The starting design was a 121-residue nanobody, modelled against a DjlA co-chaperone N-terminal domain-containing protein from Pedobacter. Its CDR3 loop lay across several target helices, while CDR1, CDR2 and part of the framework met a neighbouring loop and the end of the target chain. All structures and effects described here were computed, and none was confirmed by experiment.

Target sequence: MLRRDLITAEIQKLAQVLARIMGLKLEGKLAEADDLLMESLVNNFGITPEELFSSNSSEFEALLTEKEFPAEKLEMLSQFLYSQFDPSVINPRNDSFAEKLYLIYYLLETKHHIINMTNLDRQKLVDQYLNT

Starting design: QVQLVESGGGLVQAGGSLRLSCAASGFTFSRNIMHWYRQAPGKEREWVAAINGGGDSTHYADSVKGRFTISRDNAKNTVYLQMNSLKPEDTAVYYCNVAVRVGEYSREHYWGQGTQVTVSS

Co-folded model of the target and the binder:
Amino acid sequence: MLRRDLITAEIQKLAQVLARIMGLKLEGKLAEADDLLMESLVNNFGITPEELFSSNSSEFEALLTEKEFPAEKLEMLSQFLYSQFDPSVINPRNDSFAEKLYLIYYLLETKHHIINMTNLDRQKLVDQYLNT
Amino acid sequence: QVQLVESGGGLVQAGGSLRLSCAASGFTFSRNIMHWYRQAPGKEREWVAAINGGGDSTHYADSVKGRFTISRDNAKNTVYLQMNSLKPEDTAVYYCNVAVRVGEYSREHYWGQGTQVTVSS
């Protein structure tokens, strides 16, 4: 099995988990969606709640560098975090999502050369949140 | 560089009021979200309130909603926490906090020294 076939299979699995998180949100089961997100961050990305919420940008960048995610997996991570970001609410949890999202979009563009309209729009939205 | 200095803490009877201030310097105050946190003895630090740079959006922890009001004066680079109907469980050291952009994508969190609030029964 080629390395790209393994990456494709992993990304398809992650996409199914993300769809389940979004489905739970649409059903109003916000606590369950959050629990599934946190479980998936640990199990599939190796990122603990402490690493996500208590790290500064430099520490989180170092963590992502150490993980060496393929570009497709890093992009999926951004979609997982964005699923729980709410720009209408100001609190420390939402601040952390915005800070980590901004960093991830920056890395996708500068290290992986991934530029698309969705990421540009979302990066703008998190930047507006952080600077207002 | 970045400095946050809290003041206005003290001893007050339950049901009383206090107004905390946080004087800020070393960053563009009007462009940054300001937070209040508190830490009671033996407990983890707890978020209390947030206000956006413009001052038109405020958010509160459930434990303080309706009793505390966050505000800011951008001309004085100061954020305030008006605390009414104080309870003994509000006893804590109160901190202000800001995350300031220090690079193209990175932010660093800064904290004041804190101001003690003690609510007696």

Numbering runs sequentially along each chain, not by an antibody scheme, and residues belong to the binder unless marked as the target's. Ile33, Ala50, Asn52 and His59 surrounded target Ile90, framework Tyr37 and Trp47 rested on target Pro92, and His35 hydrogen-bonded to target Asp95. In CDR3, Tyr105 and Arg107 each reached several target residues. Every mutant was compared with the best design up to that point, called the working design.

The first mutant combined Gly54Pro and Tyr105Leu. Gly54 grazed target Thr132, while Tyr105 hydrogen-bonded to target Glu61 and packed against it and target Tyr102, Leu103 and Tyr106. The pair amounted to a predicted downgrade to binding, and no reliable pose emerged. Leucine lacks both the ring and the hydroxyl that served this patch, although proline may also have strained CDR2.

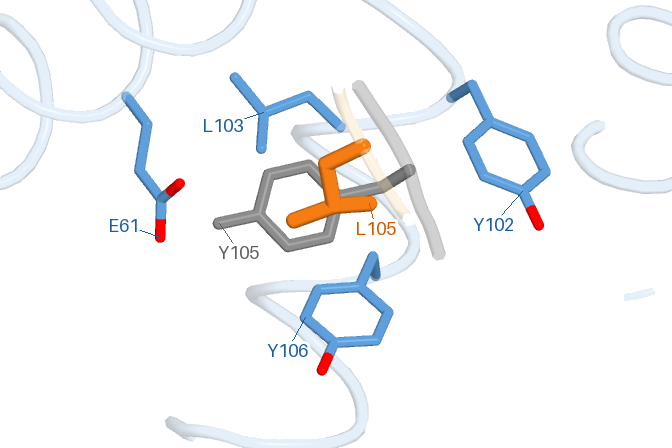
Tyr105Leu is shown with target Glu61, Tyr102, Leu103 and Tyr106, with the old side chain gray, the new one orange and the target's residues blue. Only one of the repeated predictions is pictured each time, with dashes for its possible hydrogen bonds; the text counts only contacts that most of the models share.

Gly54Val was then paired with Glu108Ala, at a glutamate that lay against target Asn56 and hydrogen-bonded to it. In this binder, the edits sharply reduced predicted binding and left its placement uncertain. Alanine cannot form that side-chain bond, and branched valine may have fitted poorly in the turn.

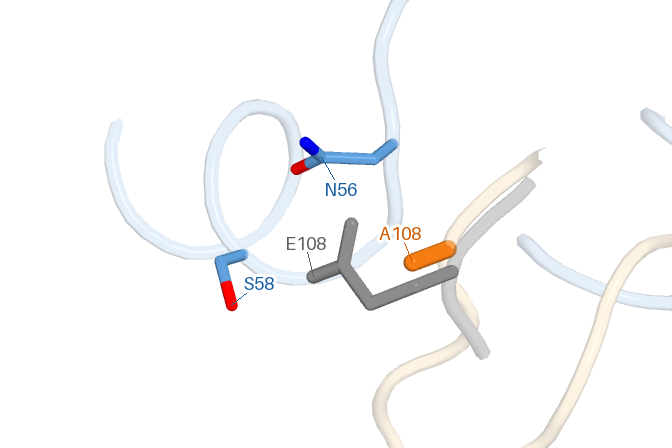
Glu108Ala is shown with target Asn56 and Ser58.

The next mutant carried Arg31Ile and Gly53Arg. Arg31 brushed target Leu130, Asn131 and Thr132, and Gly53 formed a backbone-to-backbone hydrogen bond with that threonine. The edits were expected to weaken binding greatly, and the complex was poorly defined. Where two backbones approach so closely, there may have been no room for arginine.

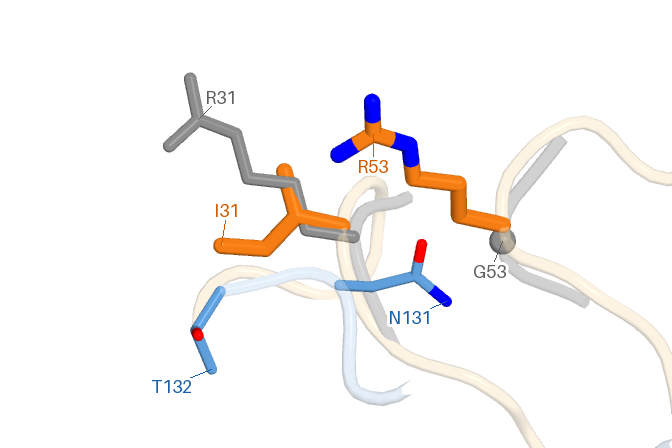
Gly53Arg and Arg31Ile are shown with target Asn131 and Thr132.

Ser57Pro and Glu104Arg altered a serine at the edge of target Ile90 and a glutamate that packed against and hydrogen-bonded to target Tyr106. After these edits, the binder likely bound far more loosely, with no dependable pose. Either a distorted CDR2 backbone or the reversed charge in CDR3 could have been responsible.

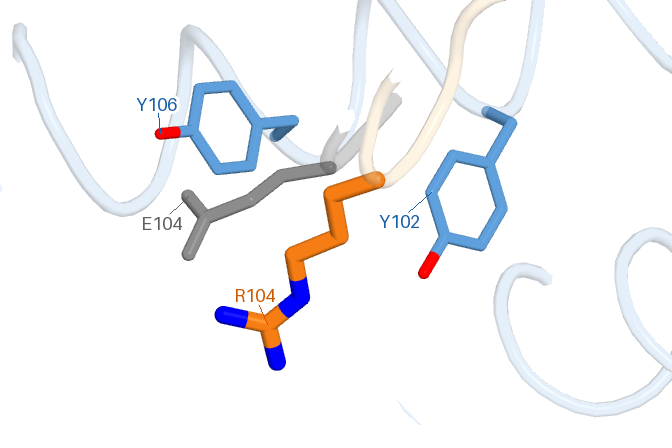
Glu104Arg, laid onto the earlier design's pose, is shown with target Tyr102 and Tyr106.

Arg31Lys and Ile33Phe changed the lightly engaged arginine and an isoleucine packed against target Ile90 and Tyr129. Swapping them in gave a much weaker predicted binder that could not be placed with confidence. Lysine preserves the charge, so crowding by the phenyl ring seemed the likelier cause, though neither edit was tried alone.

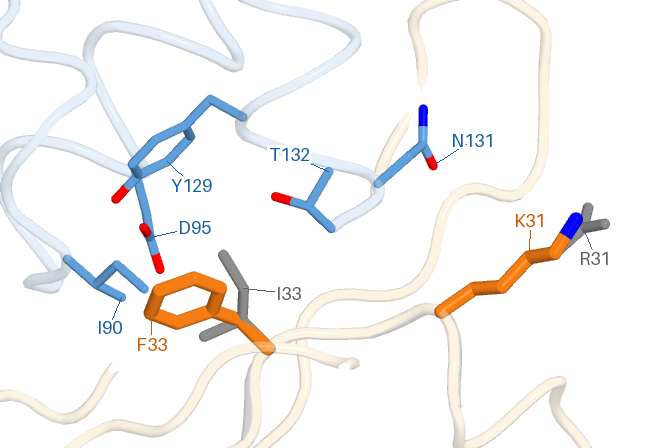
Ile33Phe and Arg31Lys, laid onto the earlier design's pose, are shown with target Ile90, Asp95, Tyr129, Asn131 and Thr132.

Ala99Gly and Gly103Ala both fell in CDR3, where Ala99 just reached target Glu99 and Gly103 had no consistent contact. Together they were a predicted upgrade to binding, and this mutant became the working design. Neither new residue held a steady contact, although Asn52 now packed against target Thr132. The contacts explained little, but relocating a flexible glycine may have helped the loop settle.

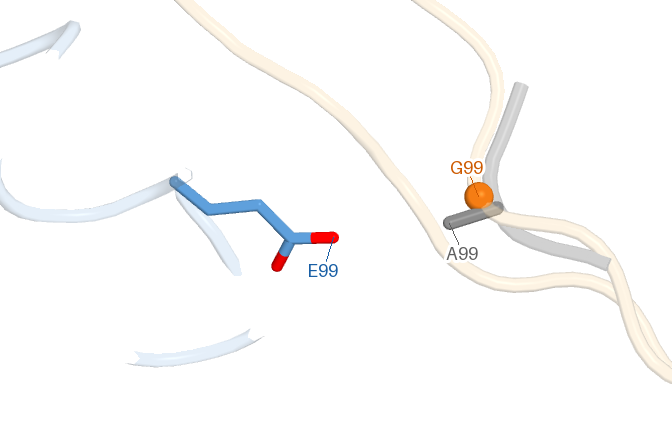
Ala99Gly is shown with target Glu99.

Arg31Tyr came with His35Pro. Arg31 had skimmed the target's last residues, and His35 lay against target Asn91 and hydrogen-bonded to target Asp95. In this binder, the pair cut modelled binding severely, leaving no credible pose. Proline would remove the bond to the aspartate and probably disturb the strand beneath it, while the tyrosine's share was unknown.

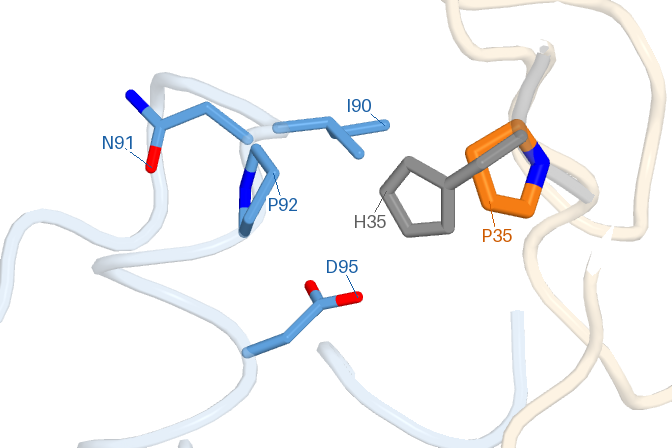
His35Pro, laid onto the earlier design's pose, is shown with target Ile90, Asn91, Pro92 and Asp95.

Gly53Asp and Glu104Arg revisited the glycine bonded to the backbone of target Thr132 and the glutamate resting on target Tyr106. They were expected to weaken binding greatly, and the pose was unresolved. Both positions had figured in earlier losses, so crowding at 53 and charge reversal at 104 remained equally plausible.

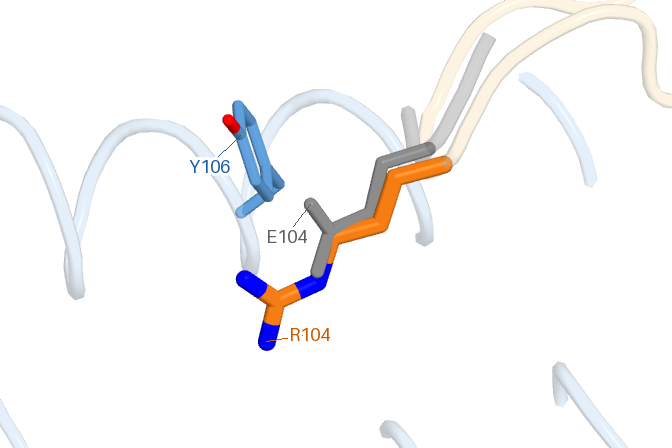
Glu104Arg, laid onto the earlier design's pose, is shown with target Tyr106.

Asn52Ser and Ser106Pro followed. Asn52 packed against target Ile90 and Thr132 and hydrogen-bonded to the latter's backbone, whereas Ser106 only grazed target Ser57. After the edits, the binder likely held on much more weakly, and its position was unclear. Serine may have been too short to bridge the two target residues, and proline could have bent CDR3 between Tyr105 and Arg107.

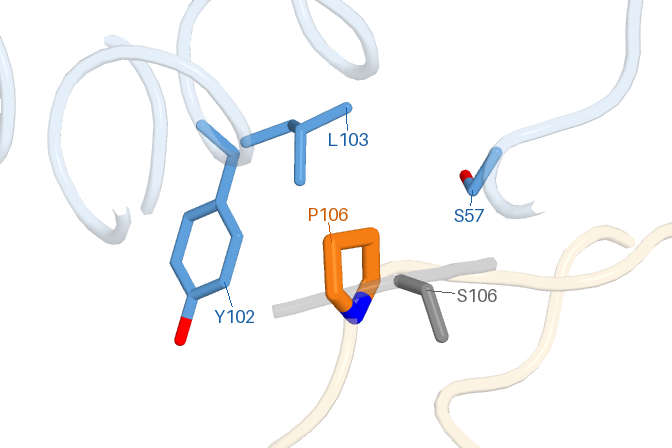
Ser106Pro is shown with target Ser57, Tyr102 and Leu103.

Val100Ala and Ser106Leu replaced a valine with no steady target contact and the same serine beside target Ser57. The exchange produced a stronger predicted binder, which became the working design. Leu106 packed against target Ser57 and Glu108 gained a hydrogen bond to the backbone of target Ser58, while Glu104 lost its packing on target Tyr106. Leucine plausibly filled spare room, although Ala100, still out of contact, may have contributed through loop shape.

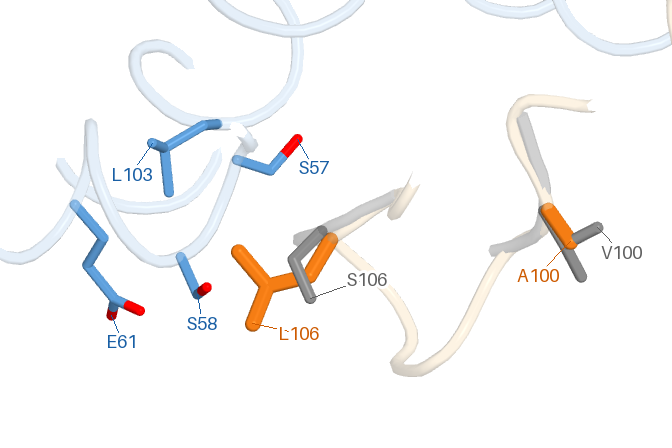
Ser106Leu and Val100Ala are shown with target Ser57, Ser58, Glu61 and Leu103.

Gly53Ser and His59Ile changed the glycine at target Thr132 and a histidine lying on target Val89 and Ile90. The pair represented a large predicted downgrade, without a trustworthy pose. Even a small side chain may have been too much at 53, or branched isoleucine may have matched the target loop less well than a flat ring.

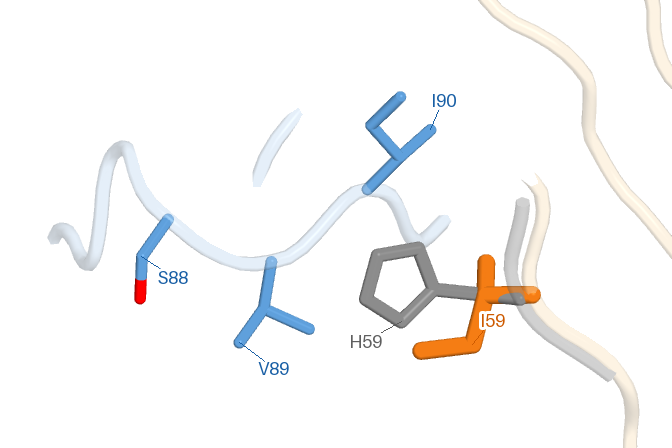
His59Ile is shown with target Ser88, Val89 and Ile90.

Arg101Ser and Arg107Gln replaced two CDR3 arginines. In the working design, Arg101 formed a salt bridge with target Asp127. Arg107 bonded through its backbone to target Ser57, packed against target Glu99 and Leu130, and hydrogen-bonded to target Asn131. In this binder, the edits greatly reduced predicted binding, and no firm pose remained. Shorter, neutral side chains probably lacked the reach and charge that suited this acidic surface.

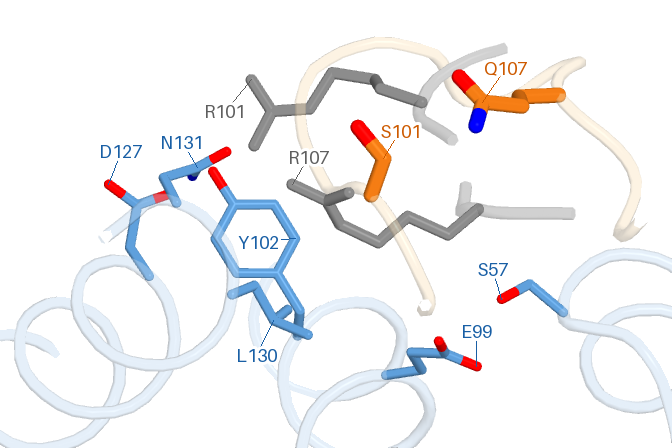
Arg107Gln and Arg101Ser, laid onto the earlier design's pose, are shown with target Ser57, Glu99, Tyr102, Asp127, Leu130 and Asn131.

Asp56Ser and Gly99Ser involved an aspartate without steady contacts and a glycine that brushed target Glu99. They were expected to leave binding about as it was, and the working design was kept. Ser99 hydrogen-bonded to target Glu99, Ser56 stayed out of contact, and Glu108 lost its bond to the backbone of target Ser58. One bond may simply have offset the other.

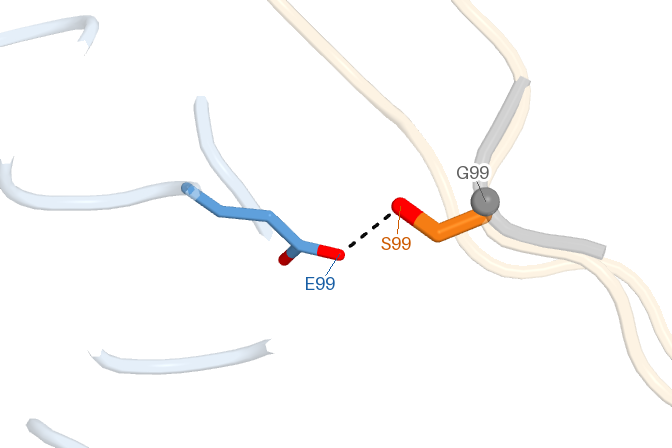
Gly99Ser is shown with target Glu99.

Gly53Arg returned alongside Leu106Phe, altering the backbone partner of target Thr132 and the leucine packed on target Ser57. After these edits, the binder likely bound far more loosely and had no convincing placement. Every replacement of Gly53 had accompanied a large loss, so the phenylalanine, though perhaps too bulky, could not be blamed on this evidence.

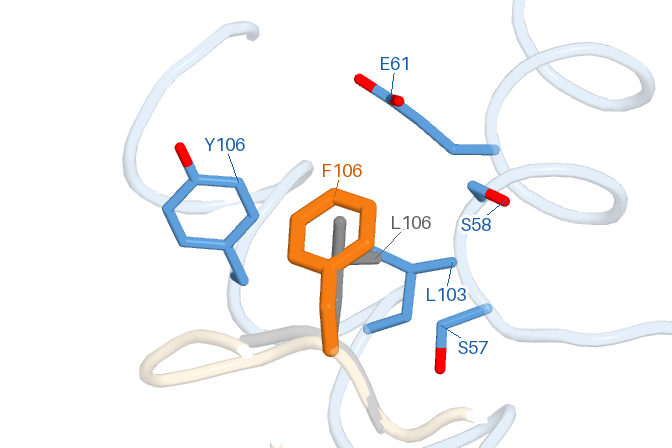
Leu106Phe is shown with target Ser57, Ser58, Glu61, Leu103 and Tyr106.

Gly54His and His109Lys affected the glycine bordering target Thr132 and a histidine that packed against and hydrogen-bonded to target Glu99. Swapping them in left a much weaker predicted binder of uncertain orientation. Lysine could in principle pair with glutamate, so ring geometry may have mattered more than charge, or the turn may again have needed glycine at 54.

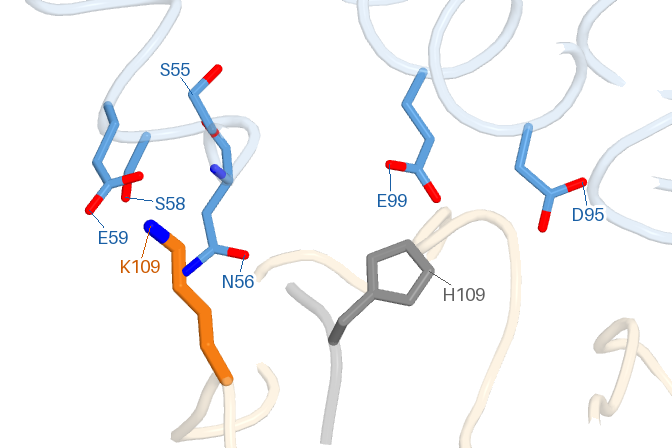
His109Lys, laid onto the earlier design's pose, is shown with target Ser55, Asn56, Ser58, Glu59, Asp95 and Glu99.

Ile33Thr and Tyr105Arg replaced the isoleucine on target Ile90 and Tyr129 and the tyrosine spanning target Glu61, Tyr102, Leu103 and Tyr106. The combination was a steep predicted downgrade, with no well-defined complex. Both edits put more polar side chains against largely hydrophobic patches, which any attraction between arginine and target Glu61 apparently could not offset.

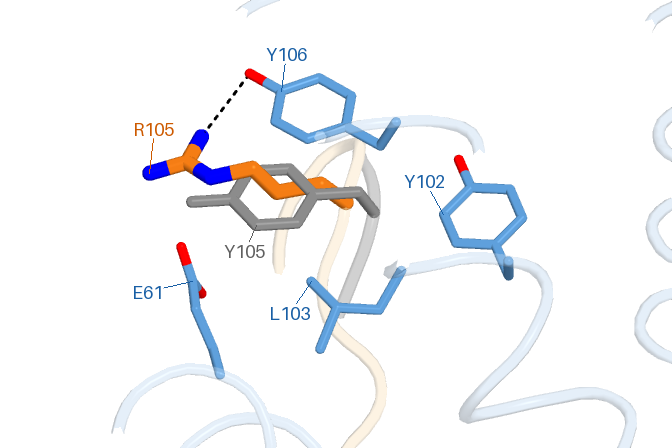
Tyr105Arg is shown with target Glu61, Tyr102, Leu103 and Tyr106.

Arg101Ala and Glu104Val changed the salt-bridge partner of target Asp127 and a glutamate that by now only skimmed target Tyr102 and Tyr106. In this binder, they lowered predicted binding sharply, and the pose could not be trusted. Loss of the salt bridge was the simplest explanation, although Glu104 may have mattered in ways its sparse contacts did not reveal.

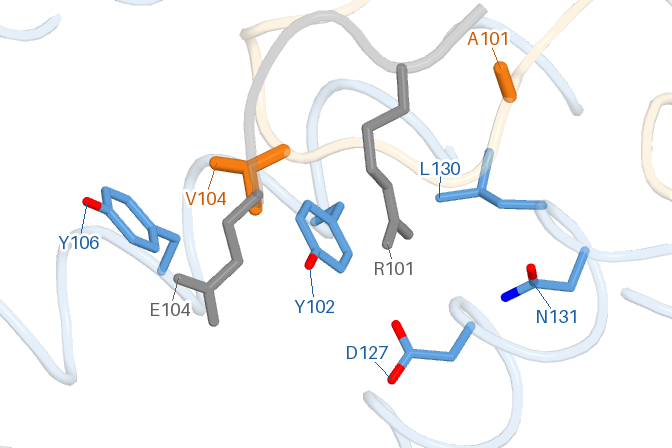
Glu104Val and Arg101Ala are shown with target Tyr102, Tyr106, Asp127, Leu130 and Asn131.

The best design overall carried Ala99Gly, Val100Ala, Gly103Ala and Ser106Leu, all in CDR3. It was predicted to bind far better than the starting design, with moderate confidence in the modelled interface.

Final design: QVQLVESGGGLVQAGGSLRLSCAASGFTFSRNIMHWYRQAPGKEREWVAAINGGGDSTHYADSVKGRFTISRDNAKNTVYLQMNSLKPEDTAVYYCNVGARVAEYLREHYWGQGTQVTVSS

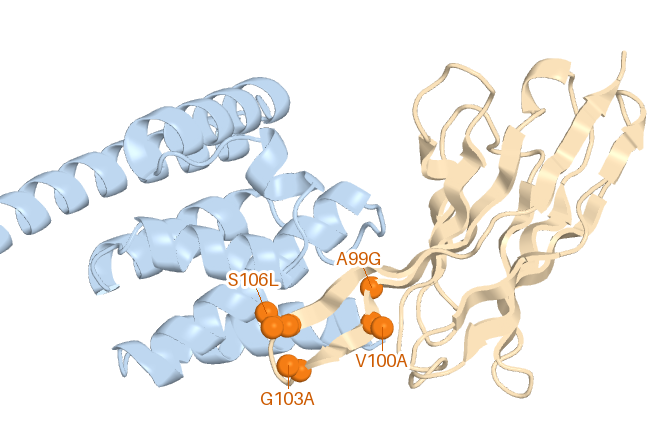
The whole final complex is shown with the target pale blue, the binder pale orange and the side chains that differ from the start as orange spheres.

Because edits always came in pairs, the preferences of single positions remain inferences. Against the target's helices, the predictions favored a tyrosine at 105, offering a ring to the hydrophobic patch and a hydroxyl to target Glu61, with leucine at 106 and small residues at 99, 100 and 103. They favored long, positive arginines at 101 and 107, near target Asp127 and Glu99, and hydrogen-bonding partners at His35, Glu108 and His109. Around the target's Ile90 loop and chain end, they favored retaining the packing of Ile33, Trp47, Ala50, Asn52 and His59, with glycines at 53 and 54. The changes to avoid, on these predictions, were side chains added to that glycine turn, prolines in or near the interface, loss of either CDR3 arginine, a positive charge at 104, and changes to the size or polarity of Ile33 and Tyr105.